Engineer: The target is a bacterial cold shock domain-containing protein: MQGTIQSIRAERGFGFIRDSEGGDVFFHRSALANPDTFNTLEVGMVVEFEPESGPKGARAAKITVIP
The starting binder is a nanobody: DVQLVESGGGVVQPGGSLRLSCVASGYYFGVYTEGWYRQAPGKEREKVAHITDEGRTDYADSAKGRFTISRDESKNTVYLQMNSLRPEDTAAYYCRAENPYLGRYYWGQGTLVTVSS

A model of the two together, with the target as the first chain:
Amino acid sequence: MQGTIQSIRAERGFGFIRDSEGGDVFFHRSALANPDTFNTLEVGMVVEFEPESGPKGARAAKITVIP
Amino acid sequence: DVQLVESGGGVVQPGGSLRLSCVASGYYFGVYTEGWYRQAPGKEREKVAHITDEGRTDYADSAKGRFTISRDESKNTVYLQMNSLRPEDTAAYYCRAENPYLGRYYWGQGTLVTVSS
């Protein structure tokens, strides 16, 4: 699934992706394919991700930035 | 899809109590600002209370000292405990979830509270 980074809260280690259907999807930095890239994320970057269910609800997993 | 489902409304006498519940789904619970709003017939919808993702609460002046908002993350549920109810508290009560990082928000369908003798 593809989406666009909409917000990043670096101090809290999470953000939101706008998916292709216009929904907002929560992600934690641990969901990045390369966690070291979290600090390089910017609003407007396009990403590939897998939606998954968790104990607190839906979230993005296996996130990869698309150049 | 985001869904907010309110329950716990009903008819109660002045001075009585009710507890409203709002069960949330379709978003990651605990990172949104959750709140309760109400709308009496012929009036504009007004905020009653909210609780932030960090657990800070804020109340309308009309609710302070009588109403308590709380959240149970294990049940994805937001509560409004309403004590010392008055006839002017009669309204439809709506749950709202706001993403404070994006400014988007969602409403529940509402639950009716009637306070009458």
Where do they meet?

Analyst: On the target's strands, around Phe14, Phe16 and Phe26, bordered by Arg9, Arg12, Asp24 and loop residue Lys56. Every structure and binding outcome here comes from computation, without measurement. Numbering runs sequentially along each chain. Swaps are always in the binder, and the residues they contact are the target's.

Engineer: The first step is tyrosine 27 to histidine and leucine 102 to asparagine. Tyr27 in CDR1 grazes Lys56 and Gly57; Leu102 in CDR3 rests on Gln6, Phe16 and Asp24. Should I worry?

Analyst: Yes, binding is predicted to worsen, and the pose becomes uncertain. Polar asparagine may suit Phe16 less well than leucine.

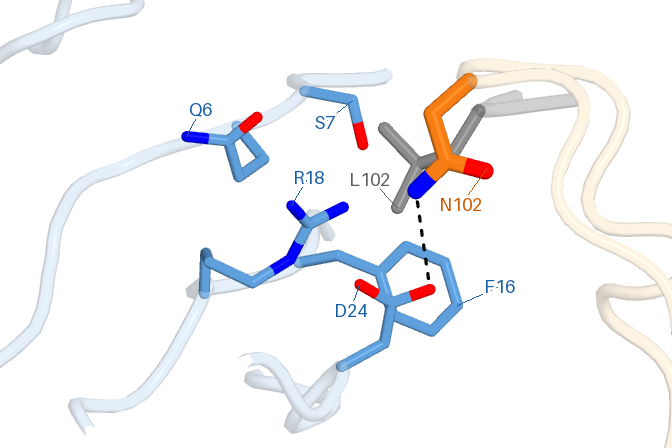
Leucine 102 to asparagine near target Phe16 and Asp24, with old side chains gray, new ones orange and target residues blue. The close-ups each come from a single predicted structure, whose polar contacts are dashed; only those that persist from model to model count as bonds in the text.

Engineer: What is expected from tyrosine 28 to methionine, again with leucine 102 to asparagine? CDR1's Tyr28 lies against Phe26, Lys56 and Arg59.

Analyst: Binding is expected to diminish, without a reliable placement. Methionine lacks a ring to lay against Phe26, though either swap could be responsible.

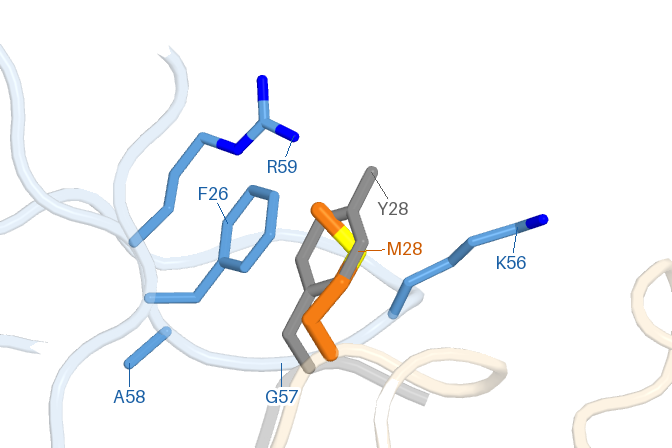
Tyrosine 28 to methionine near target Phe26, Lys56 and Arg59.

Engineer: Should tyrosine 28 to methionine with tyrosine 101 to tryptophan bind worse? CDR3's Tyr101 contacts Arg9, Phe14 and Phe16 and hydrogen-bonds to Arg12.

Analyst: Yes, it is predicted to trail the starting design. The pose is unsettled, but tryptophan would lack the hydroxyl that may reach Arg12.

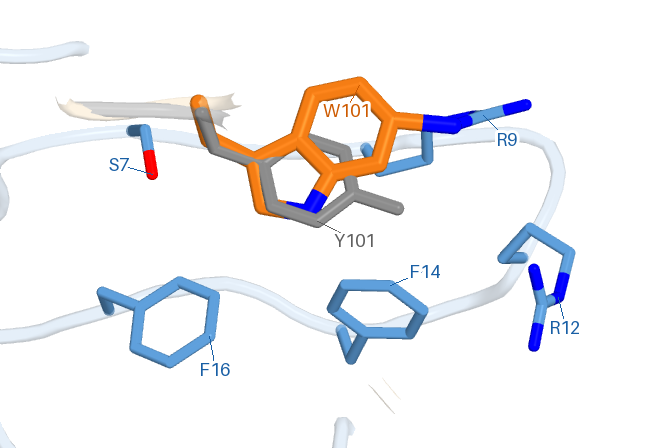
Tyrosine 101 to tryptophan near target Arg9, Arg12 and Phe14.

Engineer: Is binding lost with tyrosine 28 to valine and arginine 104 to tyrosine? CDR3's Arg104 sits near like-charged Arg18, salt-bridges Asp24 and hydrogen-bonds to Gly22's backbone.

Analyst: Predicted binding declines, with no dependable pose. Valine may be too short, and tyrosine cannot keep the salt bridge.

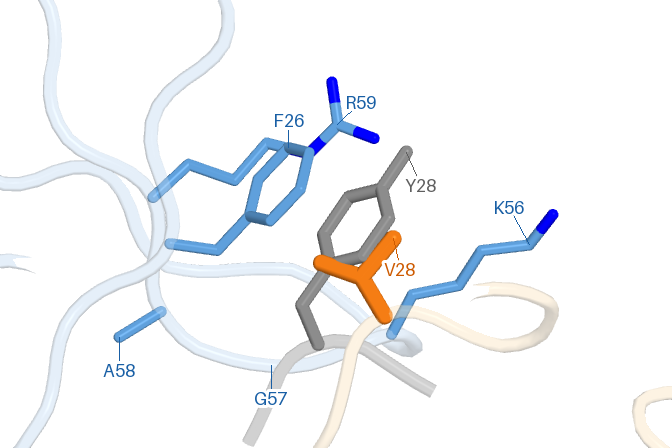
Tyrosine 28 to valine near target Phe26 and Lys56.

Engineer: Could tyrosine 27 to arginine, tyrosine 32 to arginine, glutamate 54 to phenylalanine and leucine 102 to tyrosine hurt? CDR1's Tyr32 touches Phe16; CDR2's Glu54 brushes Arg12.

Analyst: Yes, modelled binding weakens and the placement is doubtful. Added positive charge may suit this arginine-rich face poorly.

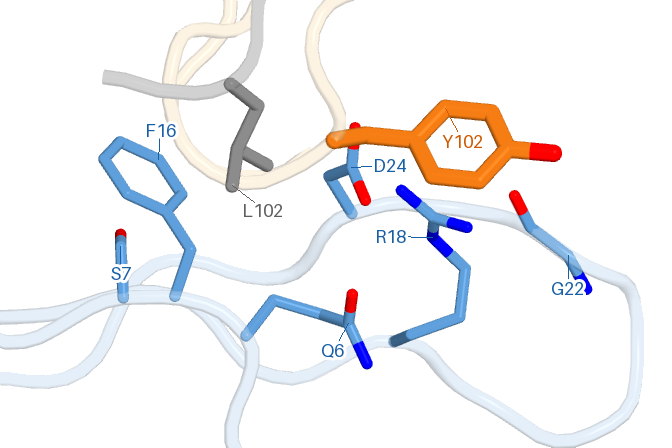
Leucine 102 to tyrosine, laid onto the earlier pose, near target Phe16 and Asp24.

Engineer: What about phenylalanine 29 to tyrosine and valine 31 to phenylalanine, in CDR1? Phe29 shares a backbone hydrogen bond with Lys56; Val31 touches Phe16 and Phe26.

Analyst: Binding is predicted to improve, making this the best design so far. Tyr29 keeps that bond and also leans on Lys56, while Phe31 meets Phe14 and Phe26. Binder Tyr28 gains Gly57 and Tyr101 gains a backbone hydrogen bond with Ser7, although Tyr32 eases off Phe16. Broader packing may explain the gain, but neither swap is isolated.

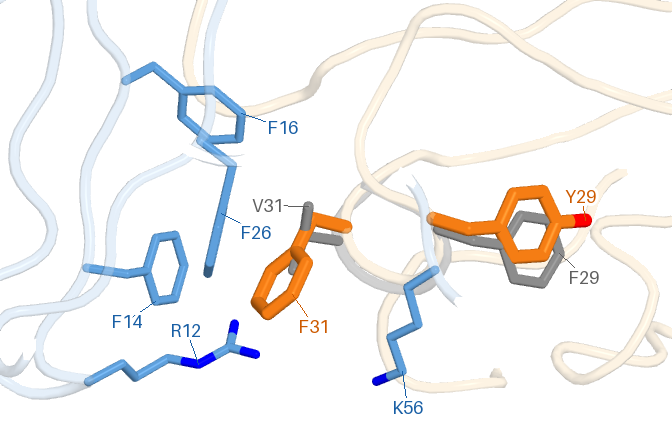
Valine 31 to phenylalanine and phenylalanine 29 to tyrosine near target Phe14, Phe26 and Lys56.

Engineer: From there, should tyrosine 27 to phenylalanine, tyrosine 29 to valine, phenylalanine 31 to methionine and aspartate 53 to tyrosine bind worse? CDR2's Asp53 salt-bridges Arg12.

Analyst: Yes, far worse in the prediction, with no trustworthy pose. Losing that charge pair and the new packing together may be costly.

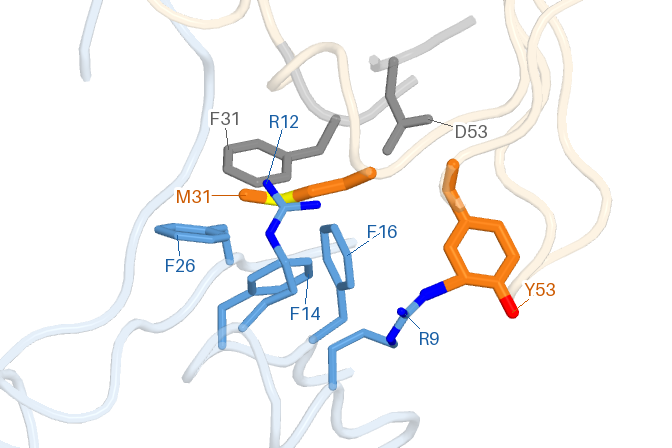
Phenylalanine 31 to methionine and aspartate 53 to tyrosine near target Arg12, Phe14 and Phe26.

Engineer: Is binding lost with asparagine 99 to arginine, leucine 102 to tyrosine, arginine 104 to lysine and tyrosine 106 to leucine, all in CDR3? Asn99 touches Phe16; Tyr106 skims Asp24.

Analyst: Predicted binding falls sharply, and the pose is unresolved. Arg99 could repel target Arg9, and lysine may not reproduce Arg104's bonds.

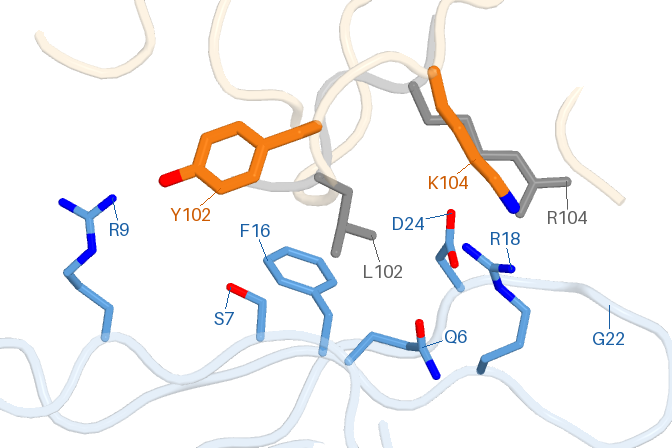
Leucine 102 to tyrosine and arginine 104 to lysine, laid onto the earlier pose, near target Phe16 and Asp24.

Engineer: Should I worry about tyrosine 28 to threonine, tyrosine 29 to phenylalanine, arginine 104 to histidine and tyrosine 106 to arginine? Tyr28 now also hydrogen-bonds to Arg59.

Analyst: Yes, binding is predicted to worsen greatly, without a clear placement. Shorter side chains at 28 and 104 may loosen both edges of the interface.

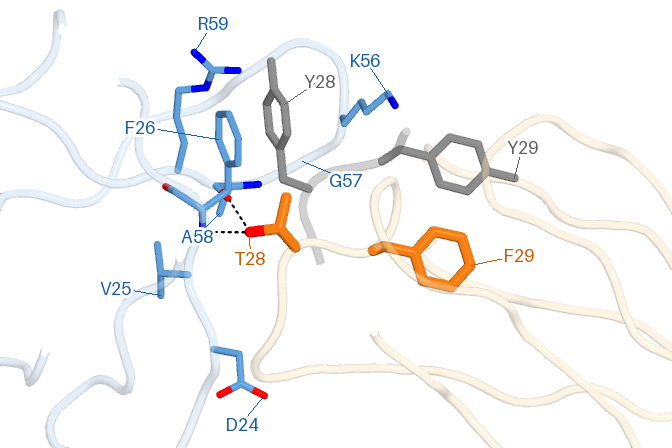
Tyrosine 28 to threonine and tyrosine 29 to phenylalanine near target Phe26 and Lys56.

Engineer: What is expected from tyrosine 28 to histidine and tyrosine 29 to aspartate? Both tyrosines lean on Lys56.

Analyst: Binding is expected to be much weaker, with an uncertain pose. Aspartate could attract lysine, but these smaller, more polar residues may sacrifice too much packing.

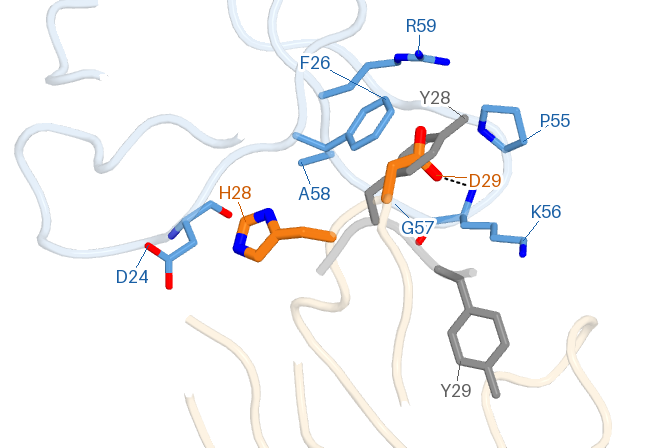
Tyrosine 28 to histidine and tyrosine 29 to aspartate near target Phe26 and Lys56.

Engineer: Should tyrosine 32 to glutamine with tyrosine 106 to methionine bind worse? They only graze Phe16 and Asp24, respectively.

Analyst: Yes, far worse by prediction, with no firm placement. Such light contacts don't explain the drop.

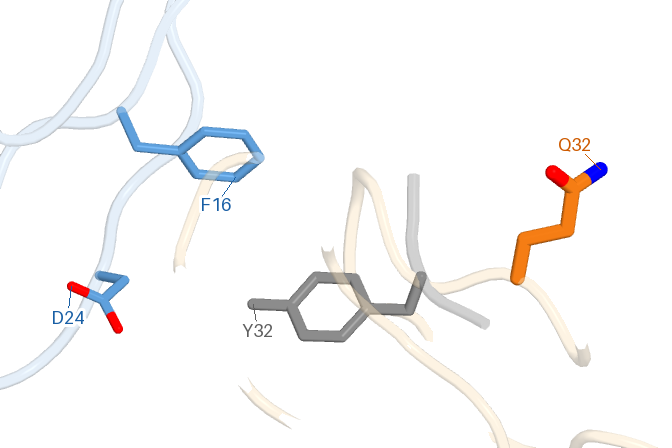
Tyrosine 32 to glutamine near target Phe16 and Asp24.

Engineer: Is binding lost with tyrosine 32 to glutamine and tyrosine 101 to glutamine? Tyr101 still spans Ser7, Arg9, Arg12, Phe14 and Phe16.

Analyst: Computed binding declines steeply and the pose is unreliable. Gln32 appears in both of these drops, so Gln101 cannot be singled out.

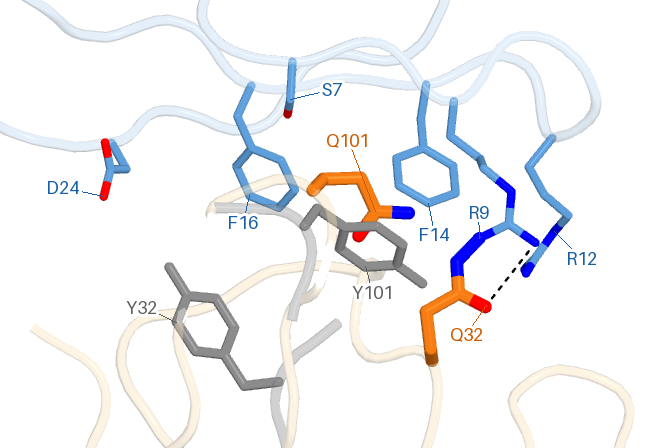
Tyrosines 101 and 32 to glutamine near target Arg9, Phe14 and Phe16.

Engineer: Might tyrosine 28 to leucine and leucine 102 to arginine wreck binding? Leu102 touches Gln6, Ser7, Phe16 and Asp24.

Analyst: Yes, a large loss is predicted, with no settled pose. Position 28 again loses its ring, and Arg102 would bring charge near target Arg18.

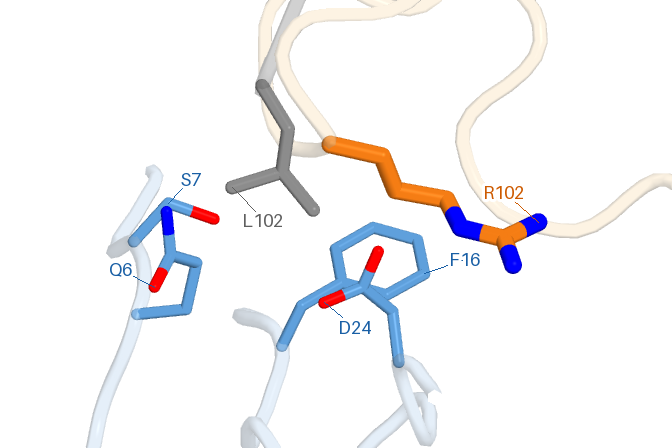
Leucine 102 to arginine near target Gln6, Phe16 and Asp24.

Engineer: What about tyrosine 28 to tryptophan, glutamate 34 to methionine, asparagine 99 to tyrosine and tyrosine 101 to glutamate? The tyrosines and Asn99 keep the contacts described; CDR1's Glu34 has no steady partner.

Analyst: Binding is predicted to improve greatly, so all four swaps enter the best design so far. Trp28 touches Phe16, Phe26, Lys56, Gly57 and Ala58, hydrogen-bonding to the backbones of Lys56 and Ala58. Tyr99 lies against Ser7, Arg9 and Phe16 and hydrogen-bonds to Ser7. Binder Glu101 and Asp53 both salt-bridge Arg9, while Met34 has no steady contact. The binder's Tyr29 loses its backbone bond with Lys56, and framework Glu73 its salt bridge there.

Tryptophan's larger ring may cover more of the aromatic face, and Tyr99 may take over much of Tyr101's role, but the swaps share the credit.

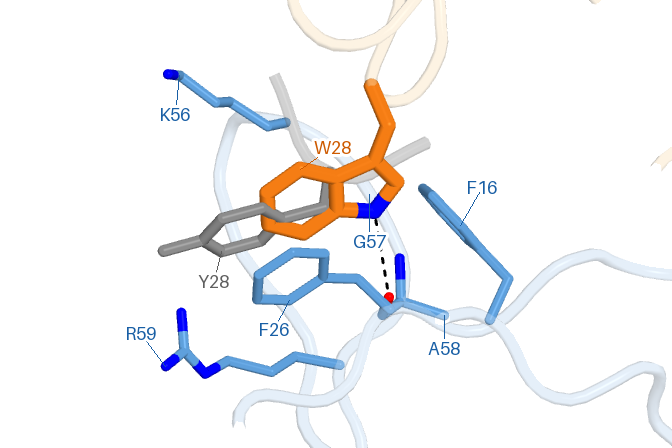
Tyrosine 28 to tryptophan near target Phe16, Phe26, Lys56 and Ala58.

Engineer: Should tyrosine 27 to asparagine with phenylalanine 31 to threonine bind worse? Tyr27 now rests on Lys56 and Gly57, and Phe31 on Phe14, Phe16 and Phe26.

Analyst: No, it is predicted to bind better and becomes the best design so far. Thr31 keeps those partners, Asn27 only brushes its own, and binder Glu54 loses a salt bridge with Arg12. The contacts don't explain the gain, though position 31 apparently needs no ring here.

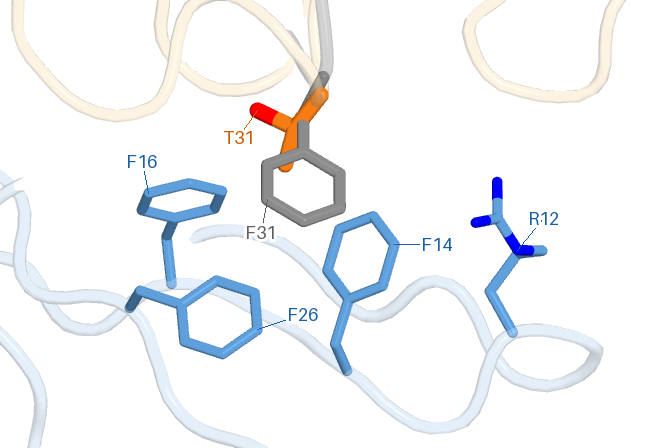
Phenylalanine 31 to threonine near target Phe14, Phe16 and Phe26.

Engineer: Is binding lost with tyrosine 99 to tryptophan and leucine 102 to tryptophan? Tyr99 holds Ser7, Arg9 and Phe16; Leu102 touches Phe16 and Asp24, with a backbone hydrogen bond to Arg18.

Analyst: Predicted binding drops heavily, leaving the placement doubtful. Two bulky rings may crowd each other over Phe16.

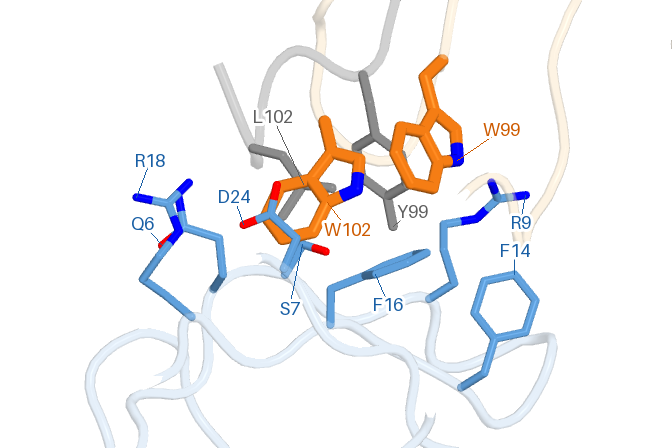
Leucine 102 and tyrosine 99 to tryptophan near target Ser7, Phe16 and Asp24.

Engineer: Should I worry about asparagine 27 to methionine, tryptophan 28 to isoleucine, glutamate 101 to asparagine and arginine 104 to asparagine? Trp28 and Arg104 keep their bonds; Asn27 grazes Lys56, and Glu101 now only skims Gln6, Ser7 and Arg9.

Analyst: Yes, binding is predicted to worsen greatly, with no credible pose. Losing both the large ring and the Asp24 salt bridge is a plausible cause.

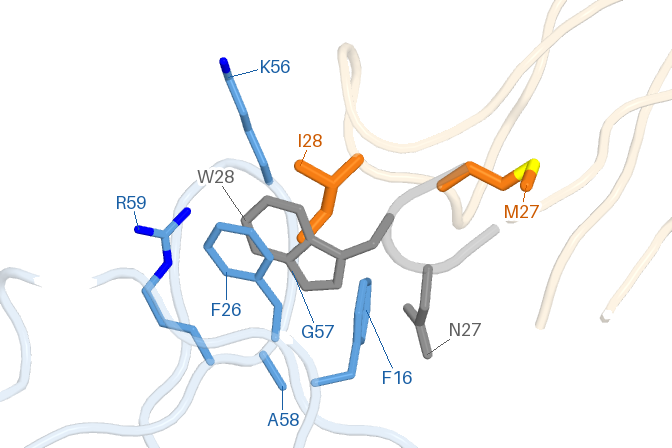
Tryptophan 28 to isoleucine and asparagine 27 to methionine near target Phe26, Lys56 and Ala58.

Engineer: Which design comes out best overall?

Analyst: The one from step 15, which has a confidently modelled interface and is predicted to bind far better than the start: DVQLVESGGGVVQPGGSLRLSCVASGNWYGTYTMGWYRQAPGKEREKVAHITDEGRTDYADSAKGRFTISRDESKNTVYLQMNSLRPEDTAAYYCRAEYPELGRYYWGQGTLVTVSS

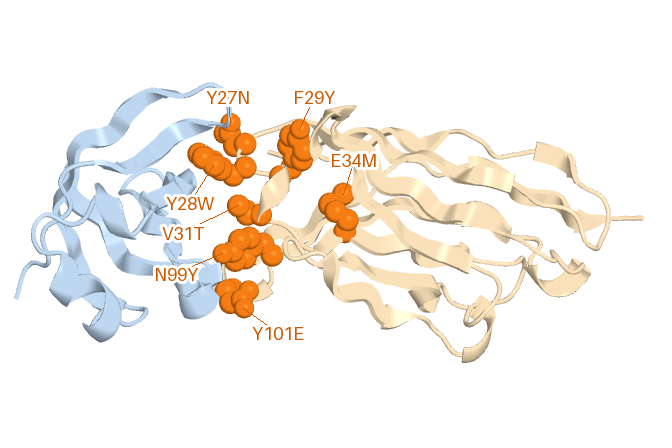
The final complex, with the target pale blue, the binder pale orange and side chains changed from the start as orange spheres.

Engineer: What does this target want from a binder?

Analyst: The predictions favor covering its Phe14, Phe16 and Phe26 with a large aromatic at binder position 28, tyrosine at 99 and leucine at 102, with compact threonine sufficient at 31. Around that patch, they favor binder Asp53 paired with target Arg9 and Arg12, and binder Arg104 with target Asp24.

They disfavor designs that shrink position 28, replace Leu102 or Arg104, put glutamine at 32 or add arginines facing this already basic surface. Since the swaps all come in groups, each preference remains an inference.